# A nanobody against a Vibrio campbellii YrhB domain-containing protein

We start with a nanobody that sits with its CDR3 loop laid across the target, a YrhB domain-containing protein from Vibrio campbellii.

Target: MTAITYDEAHQIALGYLVQQNCEFELVLVDDKTMTLEFGWAFFYTTKIYQETQNFRYMLGGNAPIIIDNVNGAITVTGTAEPLEYYIEEYRTSRNKI

Starting nanobody: QVQLVESGGGLAKPGGSLRLSCVATGTLVSKAHSGWYRQAPGKDRELVAEITPSGDLNYADSVKGRFTISRDDAKNAVYLQMSDLKSEDTAVYYCNIVVVNKEEYSDSYTEYWGQGTRVTVSS

In silico complex, binder last:
Amino acid sequence: MTAITYDEAHQIALGYLVQQNCEFELVLVDDKTMTLEFGWAFFYTTKIYQETQNFRYMLGGNAPIIIDNVNGAITVTGTAEPLEYYIEEYRTSRNKI
Amino acid sequence: QVQLVESGGGLAKPGGSLRLSCVATGTLVSKAHSGWYRQAPGKDRELVAEITPSGDLNYADSVKGRFTISRDDAKNAVYLQMSDLKSEDTAVYYCNIVVVNKEEYSDSYTEYWGQGTRVTVSS
């Protein structure tokens, strides 16, 4: 079974950010990245919000993404529930095959 | 919850001065983004001045050197000192307070607005 590395997952996450068609440049918040038994949860925001803390550049709907450590699949979580809900939902669905 | 009480507007002559005050309850201005906006008849609301929680200042080009924003943490108030007033400064001035909520995975914010205080500069 082929597994991907953190560096590969990080590149996949960056590719996701490029595809979001945002007015402002997006960046990963690397110090918040969660390492999980099935992959990683990556967080992101606008570069200008990270640098300035100006609420005008705050990104709405920037739910973390899960990247699977076997196949690199991207799963977009949500903001309607705590993050732990989406992590557990993914864990359960993944184990069902 | 959060309430903003504005005062200090009124009539001024060109070249005159006014000081606008915004007293907040229900939040700390020292931990919020605070600002003044204005809206003249027939125009869009525009930013006049703002102060960040860290104390960084930003001014509209039209008021630089004439207006000063400040805050008094003990009184929980934000001020706009307006000097060298011009007829184009005539507008309703609104206090704006933005509270940023730091969350584990996504930040959010809530804005509060005062009812406005009228400034009229007679030509």
């Amino acid at each position: 079974m082929t597994a991907i590395t953190y560096d590969e997952a990080h590149q996949i996450a960056l590719g996701y950010l490029v595809q979001q068609n945002c007015e402002f440049e997006l960046v990963l918040v690397d110090d918040k990245t969660m390492t999980l038994e099935f992959g990683w949860a990556f967080f992101y925001t606008t570069k200008i919000y990270q640098e300035t803390q100006n609420f005008r550049y705050m990104l709405g709907g920037n739910a973390p993404i899960i990247i699977d450590n076997v196949n690199g699949a991207i799963t977009v979580t949500g903001t309607a529930e705590p993050l732990e809900y989406y992590i557990e939902e993914y864990r359960t669905s993944r184990n069902k095959i | 919850q959060v309430q903003l009480v504005e005062s200090g507007g009124g009539l001024a002559k060109p070249g005159g001065s006014l000081r606008l005050s915004c007293v907040a309850t229900g939040t700390l201005v020292s931990k919020a983004h605070s600002g003044w906006y204005r809206q003249a008849p027939g125009k869009d609301r525009e930013l006049v001045a703002e102060i960040t929680p860290s104390g960084d200042l930003n001014y509209a080009d039209s008021v630089k050197g004439r207006f000063t924003i400040s805050r008094d943490d003990a009184k929980n108030a934000v001020y706009l000192q307006m000097s060298d007033l011009k007829s184009e400064d005539t507008a309703v001035y609104y206090c704006n307070i933005v509270v940023v909520n730091k969350e584990e995975y996504s930040d959010s914010y809530t804005e509060y607005w005062g009812q406005g205080t009228r400034v009229t500069v007679s030509s």

Every structure and binding outcome here is computed, not measured. Numbering runs sequentially along each chain, without an antibody scheme.

The nanobody's His33, Val98, Val100 and Tyr109 cover the target's Phe55 and Met58, while its framework residues Tyr37 and Glu50 hold target Arg56. In CDR3, Tyr105 nestles among the target's Phe43, Pro64, Pro82 and Leu83, and Asp107 hydrogen-bonds to target Tyr49.

Each candidate swaps nanobody residues in the best design so far, which we call the parent.

## CDR3 and the target's polar rim

Our first swap is Y109E, replacing the ring that rests on the target's Phe55 and Met58. Predicted affinity is lower. No reliable pose emerges, but a charge plausibly suits these greasy side chains poorly.

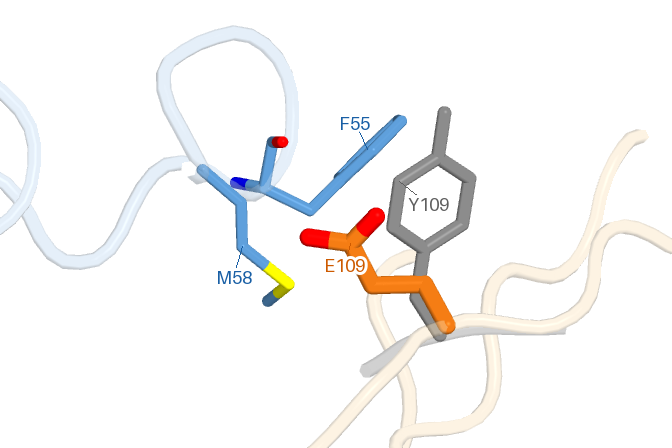
Y109E on the parent's pose, with the old side chain gray, the new one orange, and target Phe55 and Met58 blue. The close-ups each come from a single predicted structure, whose polar contacts are dashed; the text goes by what most predictions agree on, which may be fewer bonds.

Next door, S108T alters a serine that only grazes target Met58. The candidate ranks about level, so the parent stays. Its placement is too uncertain to interpret.

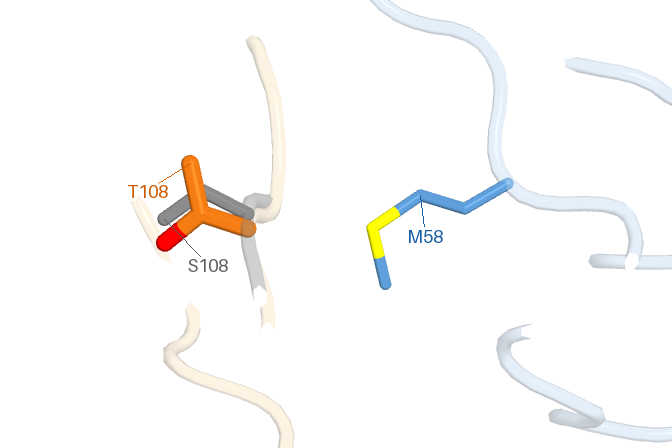
S108T beside target Met58.

E104R reverses a negative charge lying near the target's Glu84. Predicted affinity is essentially unchanged, and we keep the parent. Arginine does form a salt bridge with that glutamate, so an attractive contact need not bring a gain.

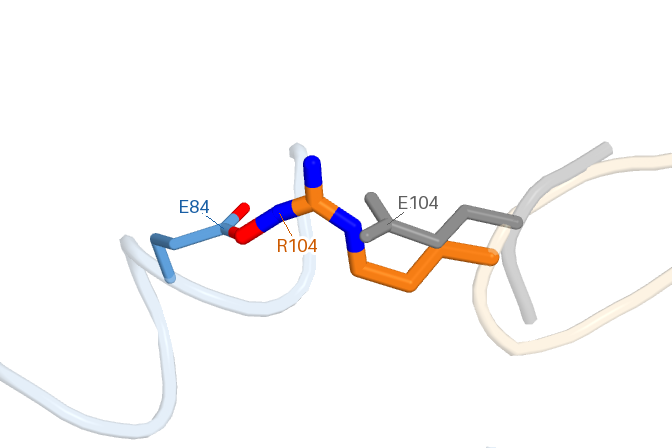
E104R beside target Glu84.

Now E104R and S108T return together with S106Y, which replaces a serine hydrogen-bonded to target Asn62. This candidate ranks higher and becomes the parent. Arg104 brushes the target's Lys32 and Met34, Tyr106 its Lys32 and Thr79, and Thr108 its Met58. Nanobody Asp107 gains a salt bridge to target Lys32, while Tyr105 loses some contacts. S106Y is never tried alone, so the credit goes to the combination.

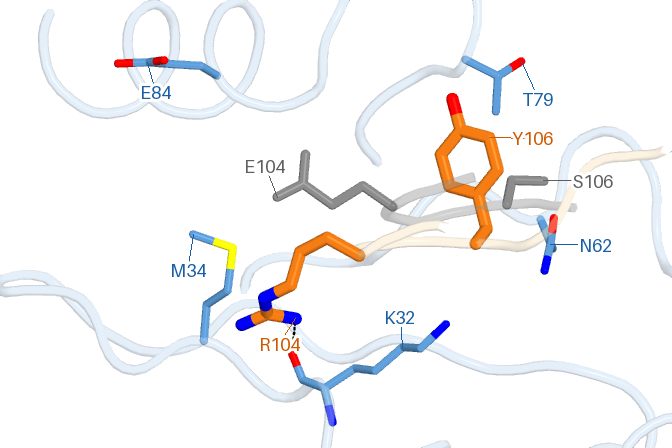
E104R and S106Y with target Lys32, Met34, Asn62, Thr79 and Glu84.

K102D puts an acid in place of a lysine that hydrogen-bonds to target Gln53. The modelled interaction gets stronger, and we carry the swap forward. Asp102 has no stable partner, but the pose shifts. Tyr105 leaves target Phe43, regains Pro64 and bonds to the backbone of the target's Gly78 and Glu81, while the bonds to target Lys32 go. The benefit may come from this reseating.

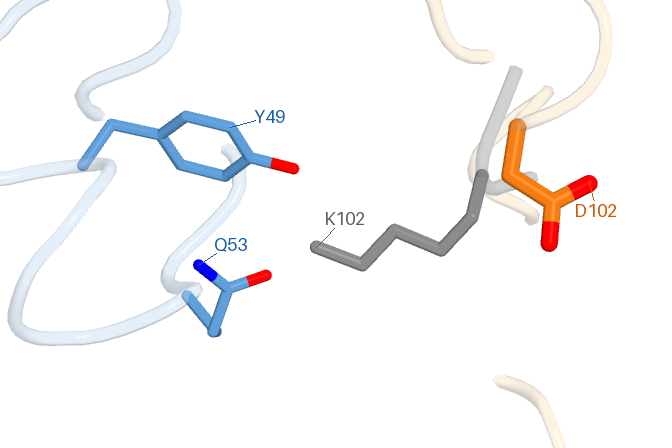
K102D near target Tyr49 and Gln53.

## The hydrophobic patches and Arg56

Y109M offers the target's Phe55 and Met58 a flexible hydrophobic chain instead of a ring. Predicted affinity is far lower. Methionine still touches both, though nanobody Asp107 stops leaning on target Tyr49. Greasiness alone is apparently not enough here.

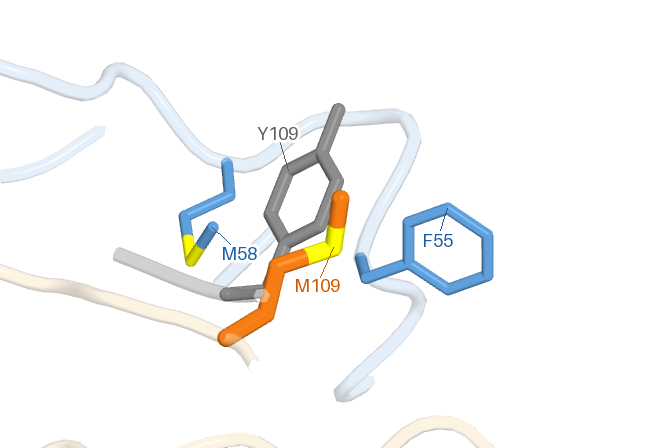
Y109M against target Phe55 and Met58.

With Y105T, we shorten the residue that now lies against the target's Ala63, Pro64, Pro82 and Leu83 and bonds to its backbone. The candidate ranks far lower. Threonine touches target Phe43, Pro64 and Leu83 but makes neither backbone hydrogen bond, probably for lack of reach.

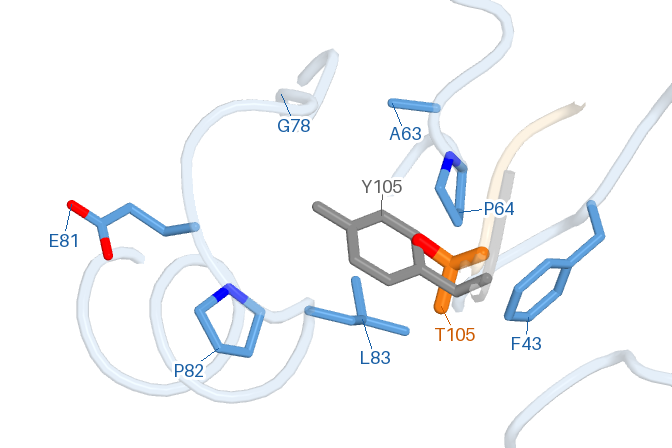
Y105T among target Phe43, Pro64, Gly78, Glu81 and Leu83.

Take E50Q, D107L and Y109L together. Glu50 pairs with target Arg56, Asp107 hydrogen-bonds to target Thr45 and Asn62, and Tyr109 covers target Phe55 and Met58. We expect a much weaker binder. There is no dependable pose; losing two acids and a ring could all matter, and we cannot separate them.

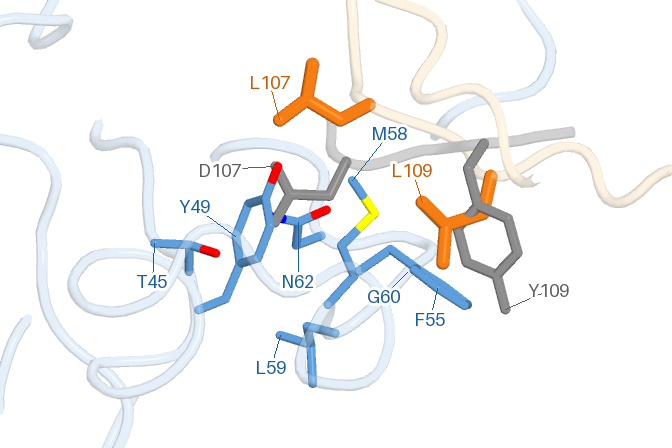
D107L and Y109L on the parent's pose, with target Thr45, Tyr49, Phe55, Met58 and Asn62.

Over in CDR1, H33F replaces a histidine that touches target Phe55 and hydrogen-bonds to Arg56. Predicted affinity is much higher, giving us a new parent. Phenylalanine gives up that bond and lies against the target's Asn54 and Phe55, while Tyr105 adds packing against target Gly78. A less polar ring likely makes a better neighbour for Phe55.

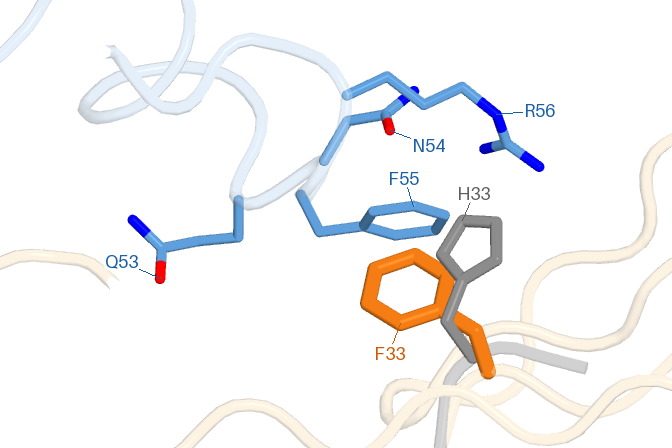
H33F with target Gln53, Asn54, Phe55 and Arg56.

## The CDR3 tip and its supports

Y105F, Y106M and D107N change three neighbours: Tyr105 in its proline-lined pocket, Tyr106 now against target Asn62 and Thr79, and Asp107 bonded to target Thr45 and Asn62. The modelled interaction gets far weaker. No trustworthy pose results, though altered hydrogen bonding at the tip is one possible cause.

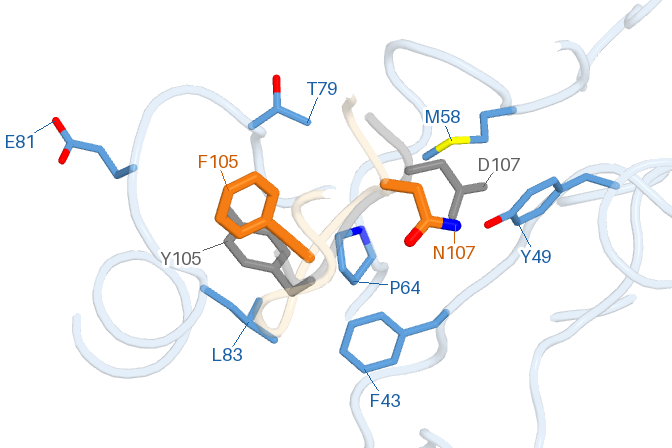
Y105F and D107N with target Phe43, Tyr49, Met58, Pro64 and Glu81.

Y105M, Y106F and Y109L replace the tyrosines facing the target's Pro64, Thr79 and Phe55, respectively. This one ranks well below the parent, a large drop, and cannot be placed with confidence. Lost rings or lost hydroxyls could be responsible.

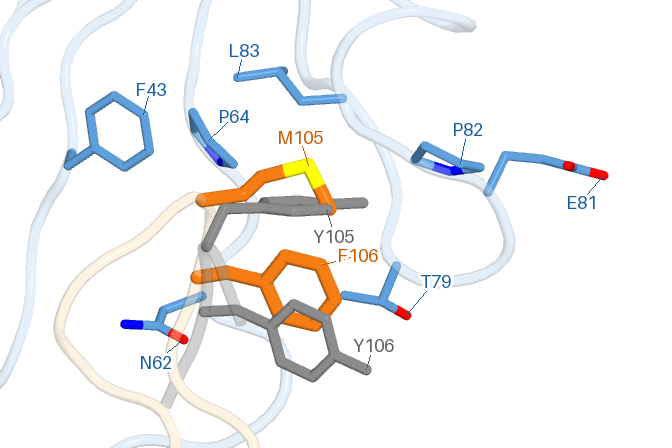
Y105M and Y106F with target Asn62, Pro64, Thr79 and Leu83.

Then come E50Y, V98I and Y105F, at the salt bridge to target Arg56, the contact with target Phe55, and the pocket. Predicted affinity is far lower, and the pose is unresolved. Both candidates containing Y105F fare badly, hinting that the hydroxyl matters, but neither isolates it.

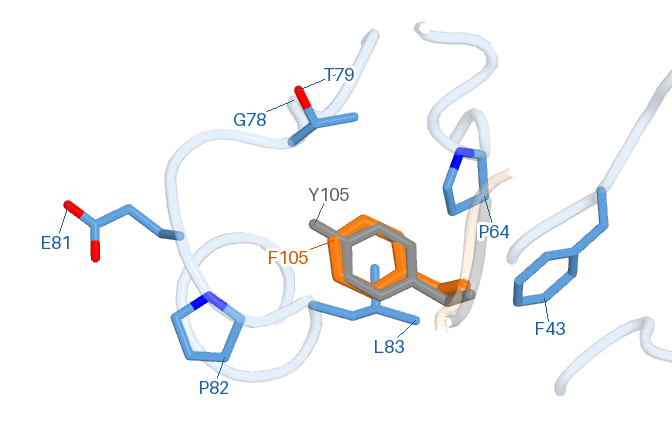
Y105F among target Pro64, Gly78, Glu81 and Leu83.

## Along CDR3, between Phe55 and the pocket

V98A trims a valine resting on target Phe55. The result is expected to be a much weaker binder. Alanine keeps the contact, but with two fewer methyl groups it presumably fills the space less well.

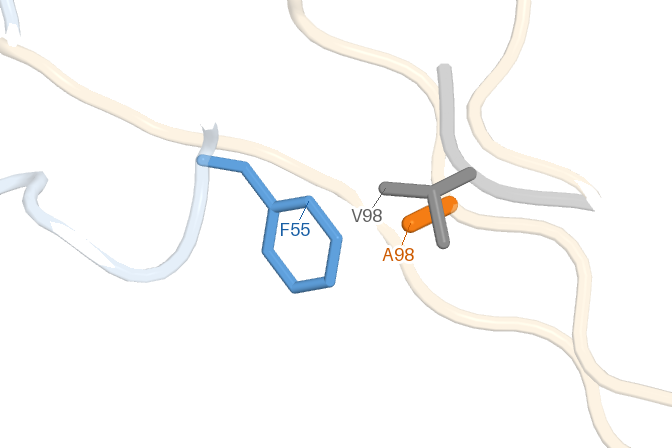
V98A beside target Phe55.

V100F enlarges the valine that sits against target Met58. It ranks lower. The ring reaches target Phe55 as well as Met58, yet Tyr105 loses its packing against target Gly78. Perhaps the bulk nudges the loop out of place.

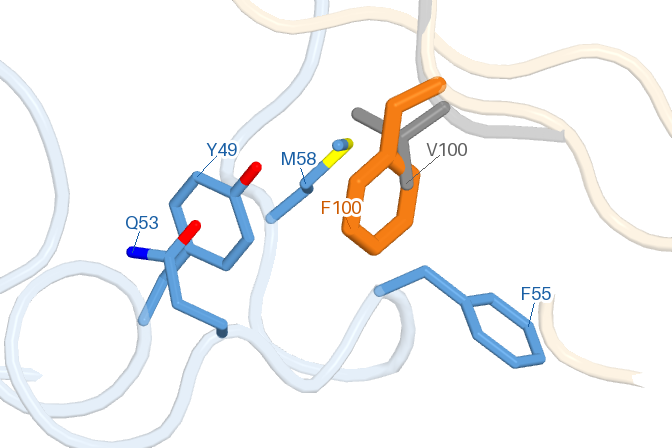
V100F with target Tyr49, Gln53, Phe55 and Met58.

E50R, V98L and Y109R alter the partners of the target's Arg56, Phe55 and Met58. The modelled interaction gets much weaker. We have no firm pose, but one new arginine would face a like charge and the other a hydrophobic patch.

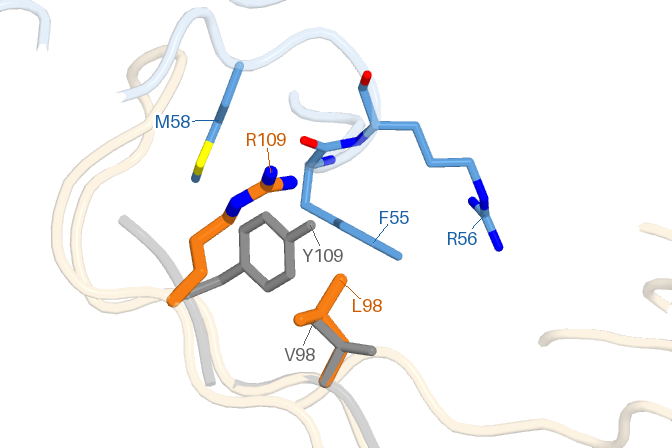
Y109R and V98L on the parent's pose, with target Phe55, Arg56 and Met58.

Y105R, Y106W and Y109V revisit the tyrosines in the pocket, beside target Thr79 and over target Phe55. Predicted affinity is far lower. The geometry is uncertain, so charge in the pocket, crowding and lost packing all remain possible explanations.

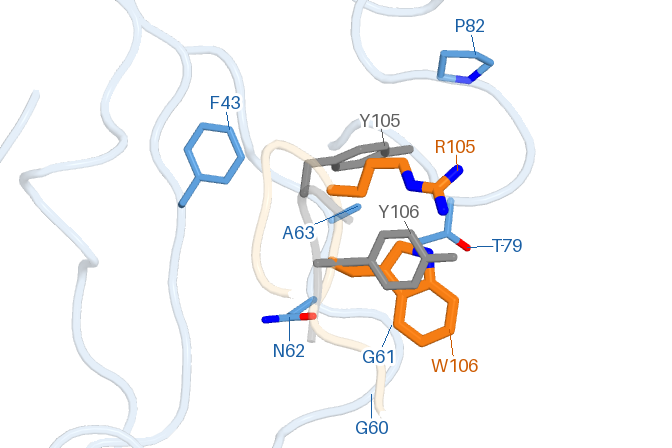
Y105R and Y106W with target Phe43, Asn62, Ala63, Thr79 and Pro82.

What about Y109V alone, removing the ring over target Phe55 and Met58? It ranks lower than the parent. Like methionine, valine retains both contacts, which suggests that tyrosine's broad, flat shape is what counts.

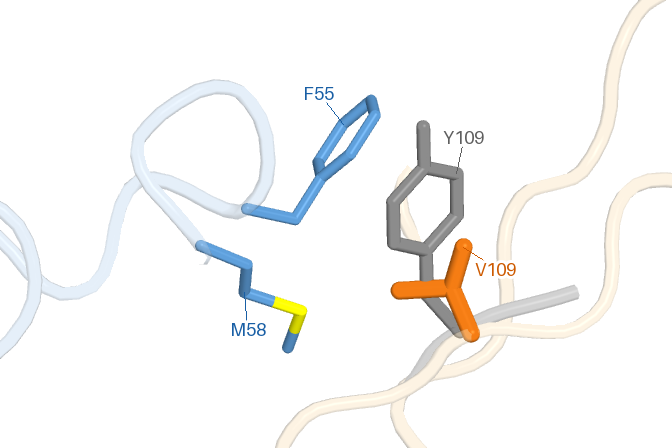
Y109V against target Phe55 and Met58.

V100A shrinks the valine on target Met58. The modelled interaction gets far weaker. Alanine only skims the target's Tyr49 and Met58, and new contacts from nanobody Phe33 and Asp107 do not compensate. With both larger and smaller residues ranking lower, valine seems well sized for this spot.

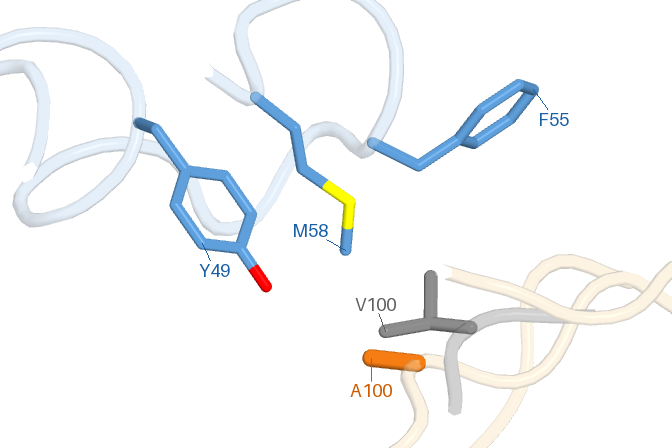
V100A with target Tyr49, Phe55 and Met58.

## The whole interface

The best design carries H33F, K102D, E104R, S106Y and S108T. It ranks far higher than the start, and its interface is confidently predicted.

Final nanobody: QVQLVESGGGLAKPGGSLRLSCVATGTLVSKAFSGWYRQAPGKDRELVAEITPSGDLNYADSVKGRFTISRDDAKNAVYLQMSDLKSEDTAVYYCNIVVVNDERYYDTYTEYWGQGTRVTVSS

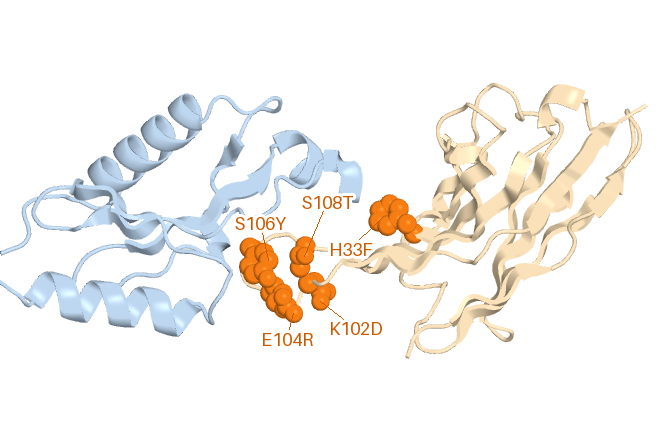
The final complex, with the target pale blue, the nanobody pale orange and the changed side chains as orange spheres.

So what does this target want? The predictions favor a fitted hydrophobic cover over its Phe55 and Met58, built from the binder's phenylalanine at 33, valines at 98 and 100, and tyrosine at 109. They also favor binder Tyr105, which both fills the proline-lined pocket and bonds to the target's backbone.

Around these, the favored design holds target Arg56 with Tyr37 and Glu50, bonds to target Thr45 and Asn62 through Asp107, and rests Tyr106 on target Asn62 and Thr79, although none of those four binder positions is tested alone. At binder position 102, aspartate is preferred to lysine, apparently indirectly.

The predictions argue against shrinking either valine, putting a bulky ring at 100, or trading the tyrosines at 105 and 109 for non-aromatic side chains, even ones that still touch the target.